Target, glycerol-3-phosphate responsive antiterminator (possibly one domain of it): MGAMTEGPGLPRVLYSVRDRLPPTGDGEGLLFHDLSLTDLIRLSSAAARPAVVDLDSVEGLFPDAAALTFVADRLGIRMVITRRPALALRAAGQGFLALLNVHCLDSTGFERALEGHPGEPVGTAVSPGVVLEHLAPTQRRSLPLPVVAYGLVRRREDVESALAAGAAAVMTTAASGQQPPADPRRRGARHS
Starting binder, a 64-residue minibinder: SPELTAMLDRSFIRGFNQEKRDLKRARRRGDISAREFRRDYGATLRDIAAAREAFALLYPEDAA

Structure prediction before any mutation:
């Protein structure tokens, strides 16, 4: 009874956090990704919402077992994403909600992308998240649960489409995409 | 706490230093291009700097 209510709760919608906390409502959460370790510490301590950390995209955080201890004990975060199957499995064994980040470029690469997936209790973060609705129903059903849409989900209708496609949660930049030009200038500073 | 401080300093910095060694080895073996090496080695150096900045912020008296 108590154990079923003590685990981390995965919100259905999580907003991208890179340099500032977006507004969030009840039942919504935060995704920390593509930010520095300093910003992760500062912003997570100010946050009052459930949070997920992409362990592979925090500058200054080395994605290993010590990172799991750090985010749990120092930051109070027990929901993580990583592309590293062994780390995801270790996190799950320590009581984290752990999602393996699977890059699905197209349907041909889908089965290959899943070959290294450790299976339950590790779930799946599909990148880019907009791909999820375009997978065949049998492909979608083969994804270890929970399934999260991660990346390029910019508009509310894209959030609803991913949820309709079966995502347990959607990680969206909608708040970032509605923000003033600061994000476009950061994107414009990148080459490639 | 001292355990968290030691974790940041030893584990993360050690991990990034091992990445530097692995990248140098991969470049010598020809497993990555010179461009890939410069990109990834530079990113690792930025990771080390970011880790040390975070440590100094978390534990300013220990980071002196």
């Amino acid at each position: 009874m108590g154990a079923m209510t003590e685990g981390p709760g995965l919100p259905r919608v999580l907003y991208s956090v890179r340099d500032r906390l977006p507004p969030t409502g009840d039942g919504e959460g935060l995704l920390f990704h593509d930010l520095s370790l300093t910003d992760l510490i500062r912003l997570s301590s100010a946050a009052a919402r459930p949070a997920v950390v992409d362990l592979d995209s925090v500058e200054g955080l080395f994605p290993d077992a010590a990172a799991l201890t750090f985010v749990a004990d120092r930051l109070g975060i027990r929901m993580v994403i990583t592309r590293r199957p062994a780390l995801a499995l270790r996190a799950a064994g320590q009581g984290f909600l752990a999602l393996l980040n699977v890059h699905c470029l197209d349907s041909t690469g889908f089965e290959r992308a899943l070959e290294g997936h450790p299976g339950e209790p590790v779930g799946t973060a599909v990148s880019p998240g907009v791909v999820l609705e375009h997978l065949a129903p049998t492909q979608r059903r083969s994804l270890p649960l929970p399934v999260v849409a991660y990346g390029l989900v910019r508009r509310r209708e894209d959030v609803e489409s991913a949820l309709a496609a079966g995502a347990a949660a959607v990680m969206t930049t909608a708040a970032s995409g509605q923000q003033p030009p600061a994000d476009p200038r950061r994107r414009g500073a990148r080459h490639s | 706490s001292p355990e968290l401080t030691a974790m940041l300093d030893r584990s993360f910095i050690r991990g990034f230093n091992q990445e530097k060694r692995d990248l140098k080895r991969a470049r010598r073996r020809g497993d990555i291009s010179a461009r890939e090496f410069r990109r990834d080695y530079g990113a690792t150096l930025r990771d080390i700097a970011a880790a040390r900045e975070a440590f100094a912020l978390l534990y300013p008296e220990d980071a002196a």

The binder lays two helices against the target. Its first helix carries L4, M7, L8, F12 and F16; its second carries R46, D47, A50, A51, A54, L57 and L58. The site they meet has two characters. One part is greasy, built from L37 and I41 on one target helix, A66, A67 and F70 on another, and L61 and F62 in the loop between. The other part is polar: E59, the exposed backbone of G60, and D64 in that loop, with R74 at the far end of the second target helix.

In the starting model, the binder's F12 and F16 cover the greasy loop residues, L58 reaches target I41 and F70, R46 forms a salt bridge with target E59, and D47 hydrogen-bonds to the backbone of target G60. All structures and binding outcomes described here come from computer prediction, not from laboratory measurement.

Each step changes the current lead, meaning the best design so far. A change is carried forward only if the predicted binding improves.

## Step 1: D9→F + E19→D

Together, D9→F + E19→D are predicted to be beneficial, and the pair becomes the current lead. Both positions are on the binder's first helix. D9 has no steady contact with the target, and neither does F9 in the new model. E19 lies against target F62, while the shorter D19 only grazes it. Elsewhere, the binder's L8 now meets target T69 and L58 reaches R74, but S11 loses its hydrogen bond to target D64. The direct contacts of the two changed residues don't explain the gain, and since they were made together, neither can be given the credit.

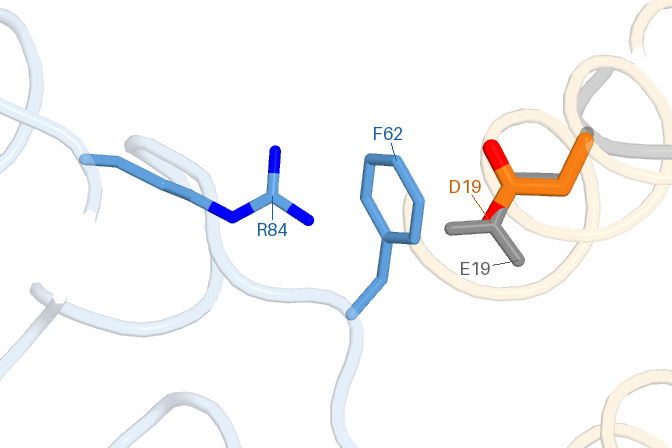
E19→D on the binder's first helix (old side chain gray, new one orange), with target residues F62 and R84 in blue. Dashes in these pictures mark polar contacts in a single prediction; the text follows the consensus of the predictions, so the two can differ.

## Step 2: F12→D + D19→Y

The double change F12→D + D19→Y is predicted to be strongly deleterious, so the lead stays as it was. F12 sits in the middle of the first helix, and in the lead its ring is surrounded by target L61, F62, A66, A67 and F70. D12 keeps only the contact with F62, and its negative charge lies close to target D64, which is also negative. Y19 finds no steady partner. A likely reason is that a charged side chain is a poor replacement for an aromatic ring among greasy neighbors, though the pair doesn't separate the effect of F12→D from that of D19→Y.

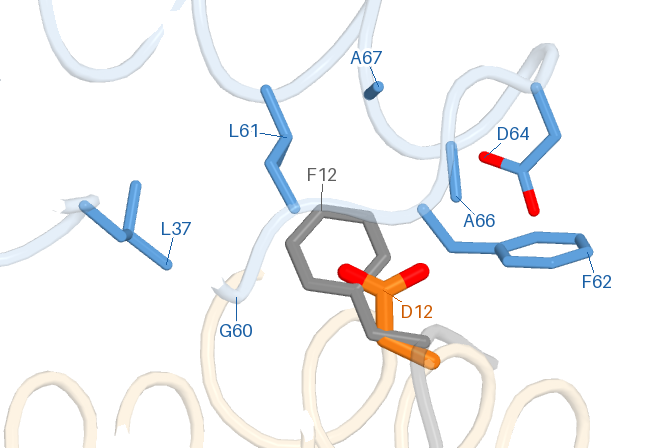
F12→D on the binder's first helix, with target residues L37, G60, L61, F62, D64, A66 and A67.

## Step 3: S11→A

Predicted binding is essentially unchanged by S11→A, and the change is not kept. S11 is next to F12 on the first helix, but in the lead it no longer has the hydrogen bond to target D64 seen in the starting model; it makes only light contact with D64 and A66. A11 keeps the light touch on A66. With so little resting on the serine's hydroxyl, its removal would be expected to cost little.

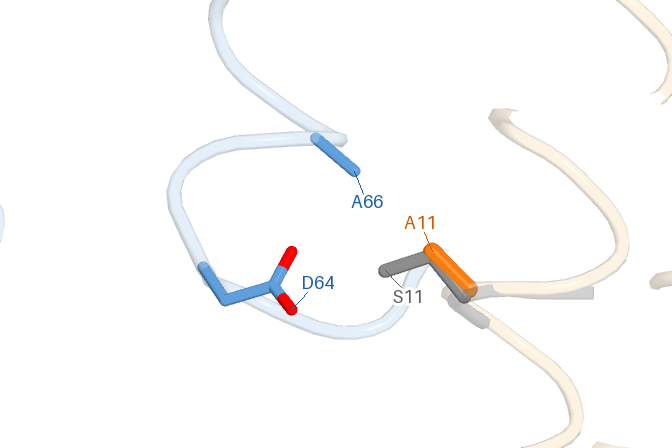
S11→A on the binder's first helix, with target residues D64 and A66.

## Step 4: D47→T

With D47→T, predicted binding is reduced, and the current lead stands. D47 is on the second helix, where its side chain hydrogen-bonds to the backbone of target G60. T47 loses that bond and only brushes E59 and G60. The neighboring salt bridge between the binder's R46 and target E59 disappears from the model as well. The loss of these polar contacts probably accounts for the drop; a new contact between the binder's L57 and target T38 doesn't make up for it.

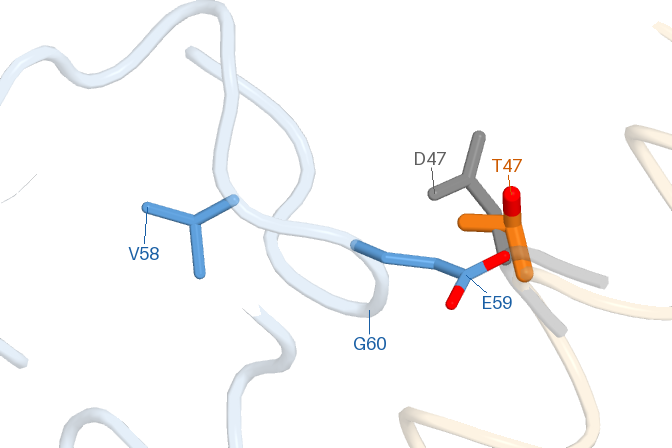
D47→T on the binder's second helix, with target residues V58, E59 and G60.

## Step 5: L57→I

L57→I is predicted to be neutral, so L57 remains. This position is near the end of the second helix, at the edge of the site, and both side chains make only slight contact with target T38. Leucine and isoleucine are the same size and equally greasy, which fits the lack of any clear difference.

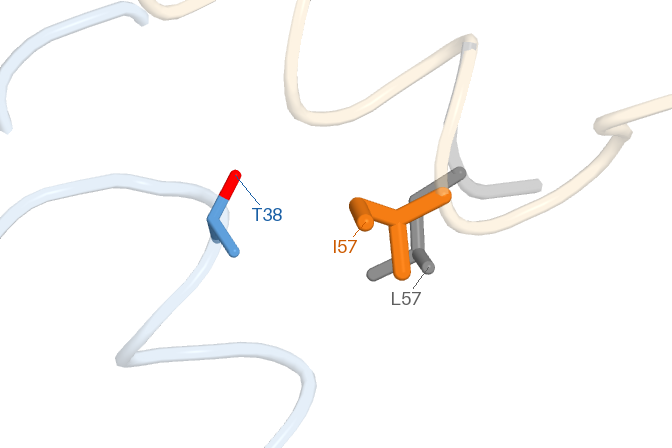
L57→I on the binder's second helix, with target residue T38.

## Step 6: F12→Y

This step returns to the center of the first helix with a smaller change, F12→Y. Predicted binding is strongly reduced, and F12 stays. Tyrosine keeps the aromatic ring and adds one hydroxyl group. The model doesn't settle on a trustworthy placement for this variant, so the new contacts can't be read. What is at stake is clear from the lead, where F12 is enclosed by target L61, F62, A66, A67 and F70. The added polar group is probably unwelcome in such greasy surroundings.

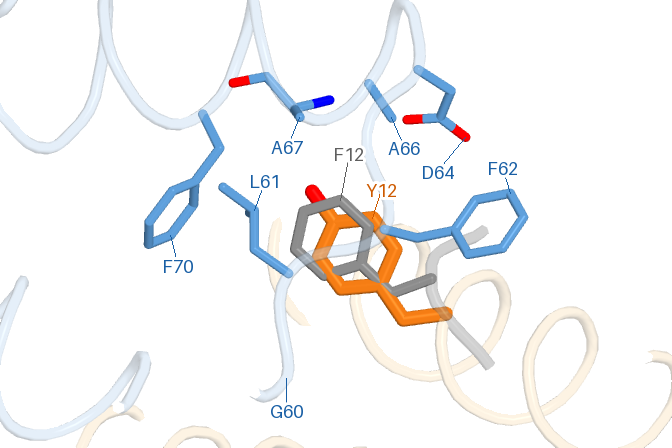
F12→Y on the binder's first helix, with target residues G60, L61, F62, D64, A66, A67 and F70.

## Step 7: L58→M

L58→M leaves predicted binding about where it was, and the lead keeps its leucine. L58 is the last of the second helix's main contact residues, lying against target I41, F70 and R74. M58 touches the same three. Both side chains are uncharged and greasy, so either one appears able to do the job here.

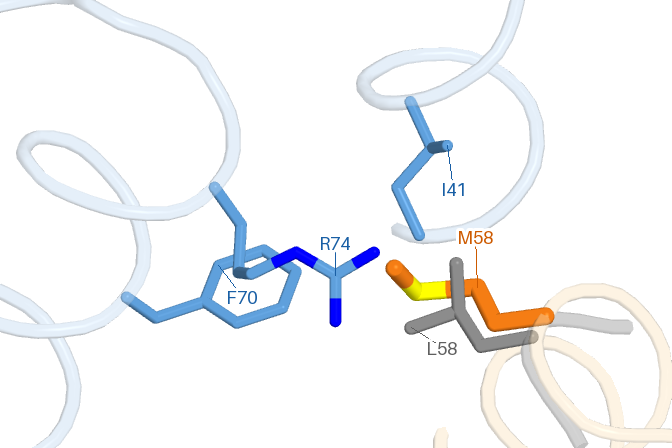
L58→M on the binder's second helix, with target residues I41, F70 and R74.

## Step 8: L58→D

At the same position, L58→D is predicted to be strongly deleterious and is dropped. L58 touches target I41, F70 and R74. With D58 the model gives no reliable placement of the binder, so there are no new contacts to compare. One might hope that a negative charge would pair with the positive R74, but the prediction shows no such benefit. The likelier story is that aspartate gives up the greasy contact with I41 and F70.

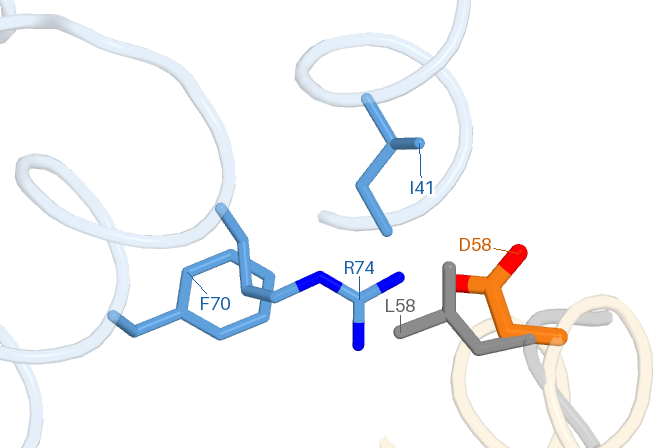
L58→D on the binder's second helix, laid onto the earlier design's pose, with target residues I41, F70 and R74.

## Step 9: A51→S

A51→S is predicted to be beneficial and becomes part of the current lead. A51 is on the second helix, resting against target G60. S51 keeps that contact, and its side chain also hydrogen-bonds to the G60 backbone, the same stretch that D47 already holds. That extra bond, gained with very little added bulk, is a reasonable explanation for the improvement. The binder's L57 also comes into firmer contact with target T38.

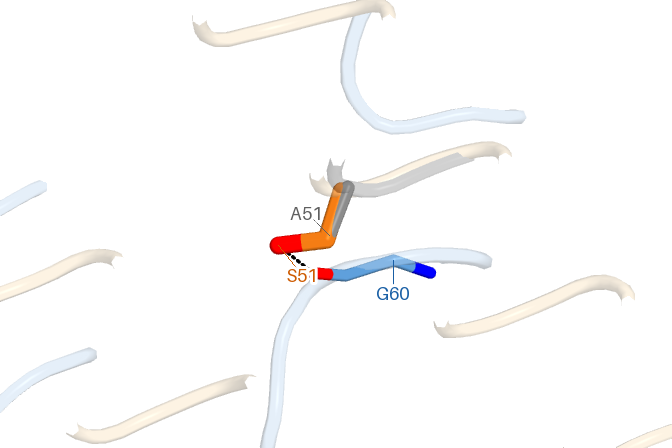
A51→S on the binder's second helix, with target residue G60.

## Step 10: M7→R

For M7→R, predicted binding is unchanged, and M7 stays. M7 is near the start of the first helix. In the starting model it touched target T69 and F70, but in the current lead it has no steady contact, and R7 finds none either. A side chain that doesn't engage the target has little direct influence on it, even when it gains a charge.

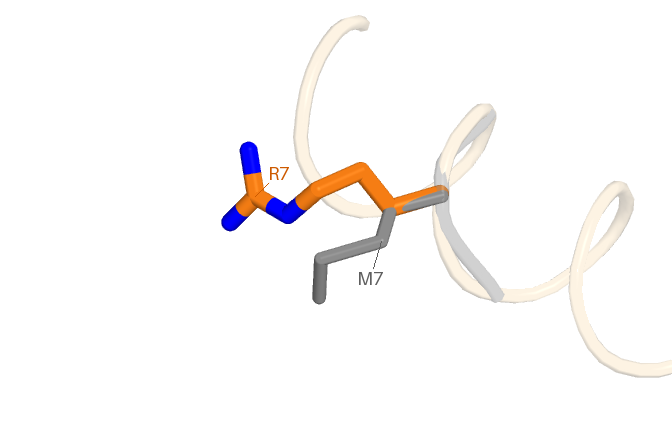
M7→R on the binder's first helix, with no target residue close enough to be drawn.

## Step 11: G42→R

G42→R is predicted to be neutral and isn't adopted. G42 is on the second helix, before the stretch that meets the target. Neither the glycine nor the much larger, positively charged arginine has a steady contact there, in keeping with the flat result.

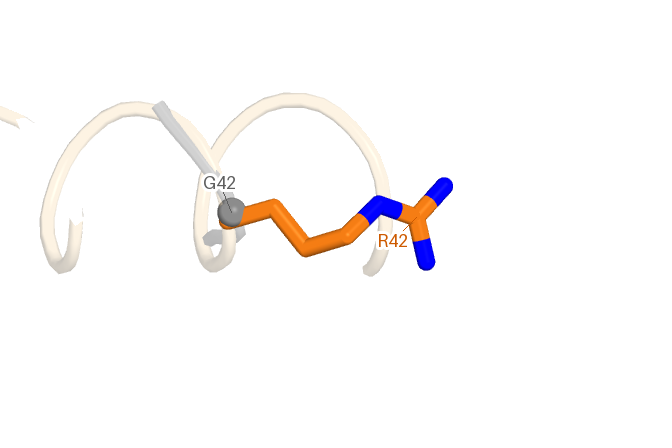
G42→R on the binder's second helix, with no target residue close enough to be drawn.

## Step 12: N17→R

The change N17→R makes no real difference to predicted binding, so the lead is untouched. N17 directly follows F16 on the first helix, yet it has no steady target contact, and R17 doesn't gain one. Being next to an interface residue in sequence doesn't place a side chain at the interface.

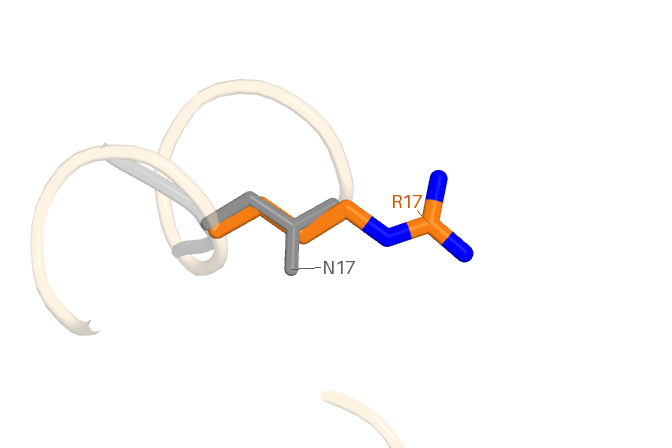
N17→R on the binder's first helix, with no target residue close enough to be drawn.

## Step 13: F9→L

Replacing the phenylalanine that arrived in the first step, F9→L is predicted to be neutral, and F9 is retained. In the current lead F9 does reach the target, touching L37 and F70. L9 keeps F70 but loses L37, which the binder's F12 now touches instead. Other contacts shift too: T5 meets target R74, while L57 loses T38 and L58 loses F70. Both side chains are greasy, which may be what matters most at this spot.

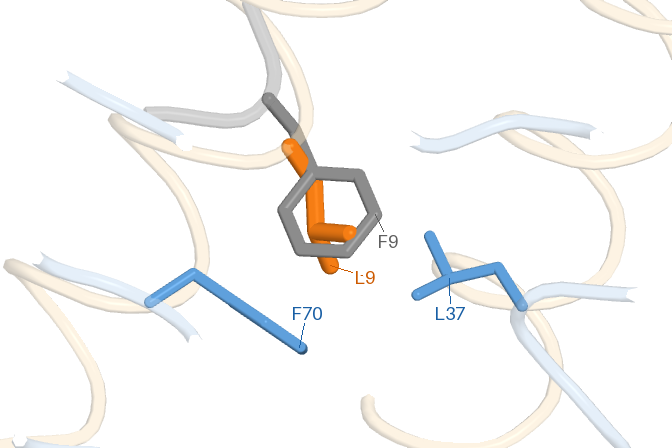
F9→L on the binder's first helix, with target residues L37 and F70.

## Step 14: L23→V + P60→A

Predicted binding is about the same with L23→V + P60→A, and neither change is carried forward. L23 is far along the first helix and P60 is in the loop after the second; neither they nor their replacements have steady target contacts. The model still rearranges elsewhere, with the binder's F55 taking up contacts with target L37 and F70 as F9 gives them up. These shifts seem to balance out, though the contacts alone can't prove it.

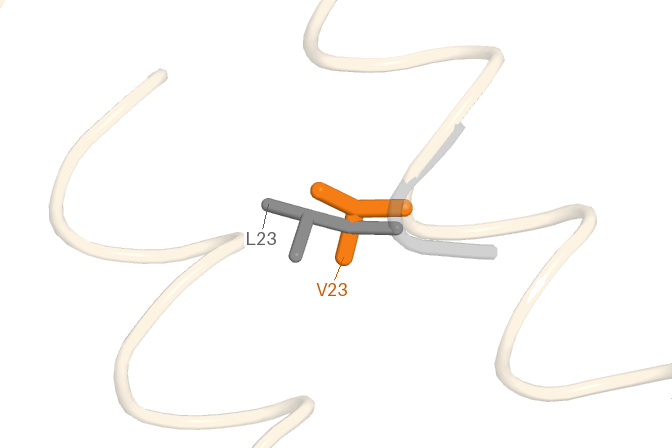
L23→V on the binder's first helix, with no target residue close enough to be drawn.

## Step 15: A54→L

A54→L is predicted to be strongly deleterious, so A54 stays. In the lead, this second-helix alanine rests against target L37, and its backbone hydrogen-bonds to target T38. L54 leaves the model without a dependable pose, so its contacts are unknown. Leucine is just as greasy as alanine but considerably larger, so the likely problem is a lack of room where the helix runs close to the target.

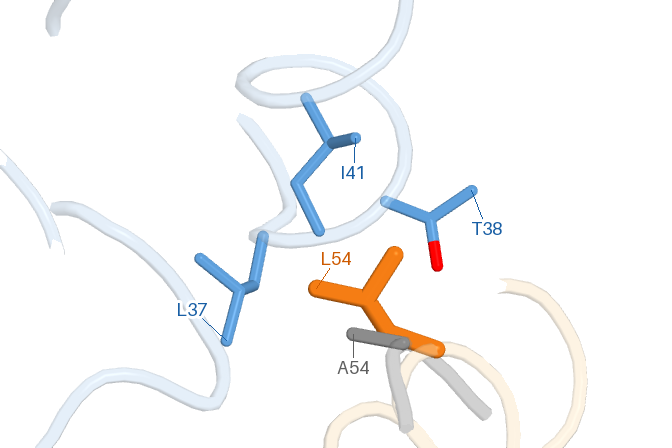
A54→L on the binder's second helix, laid onto the earlier design's pose, with target residues L37, T38 and I41.

## The best design

The overall best is the lead from step 9, which carries D9→F, E19→D and A51→S. Its predicted binding is far better than that of the starting design.

Final binder: SPELTAMLFRSFIRGFNQDKRDLKRARRRGDISAREFRRDYGATLRDIAASREAFALLYPEDAA

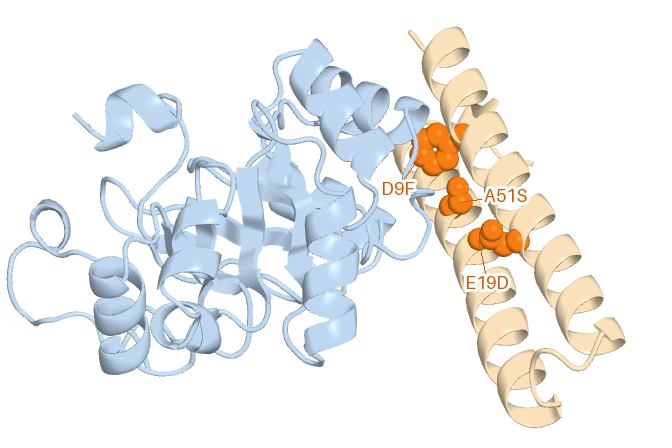
The whole final complex, with the target in pale blue, the binder in pale orange, and the side chains that differ from the start as orange spheres.

## What this target wants from a binder

The predictions favor a greasy first helix centered on F12, which sits among target L61, F62, A66, A67 and F70. Phenylalanine should stay there: tyrosine is predicted to be much worse, and so is aspartate, though the latter was tried only alongside D19→Y. F16 extends this surface over G60, L61 and F62. At position 9, phenylalanine and leucine perform alike; the original aspartate gave way to phenylalanine only together with E19→D, so the value of each remains uncertain.

On the second helix, the target's loop calls for polar partners. D47 and S51 both bond to the G60 backbone, and R46 pairs with E59. Threonine is a poor substitute for D47, and serine is favored over alanine at 51. Farther along, position 54 should stay small, as leucine is strongly disfavored. Position 58 needs a greasy side chain, either leucine or methionine, and should not be aspartate. Position 57 accepts leucine or isoleucine.

Changes at 7, 17 and 42, where the side chains have no steady contact in the lead, are predicted to matter little. The better places to look for gains are where a side chain can meet the target without bringing charge into the greasy patch or bulk into a tight spot.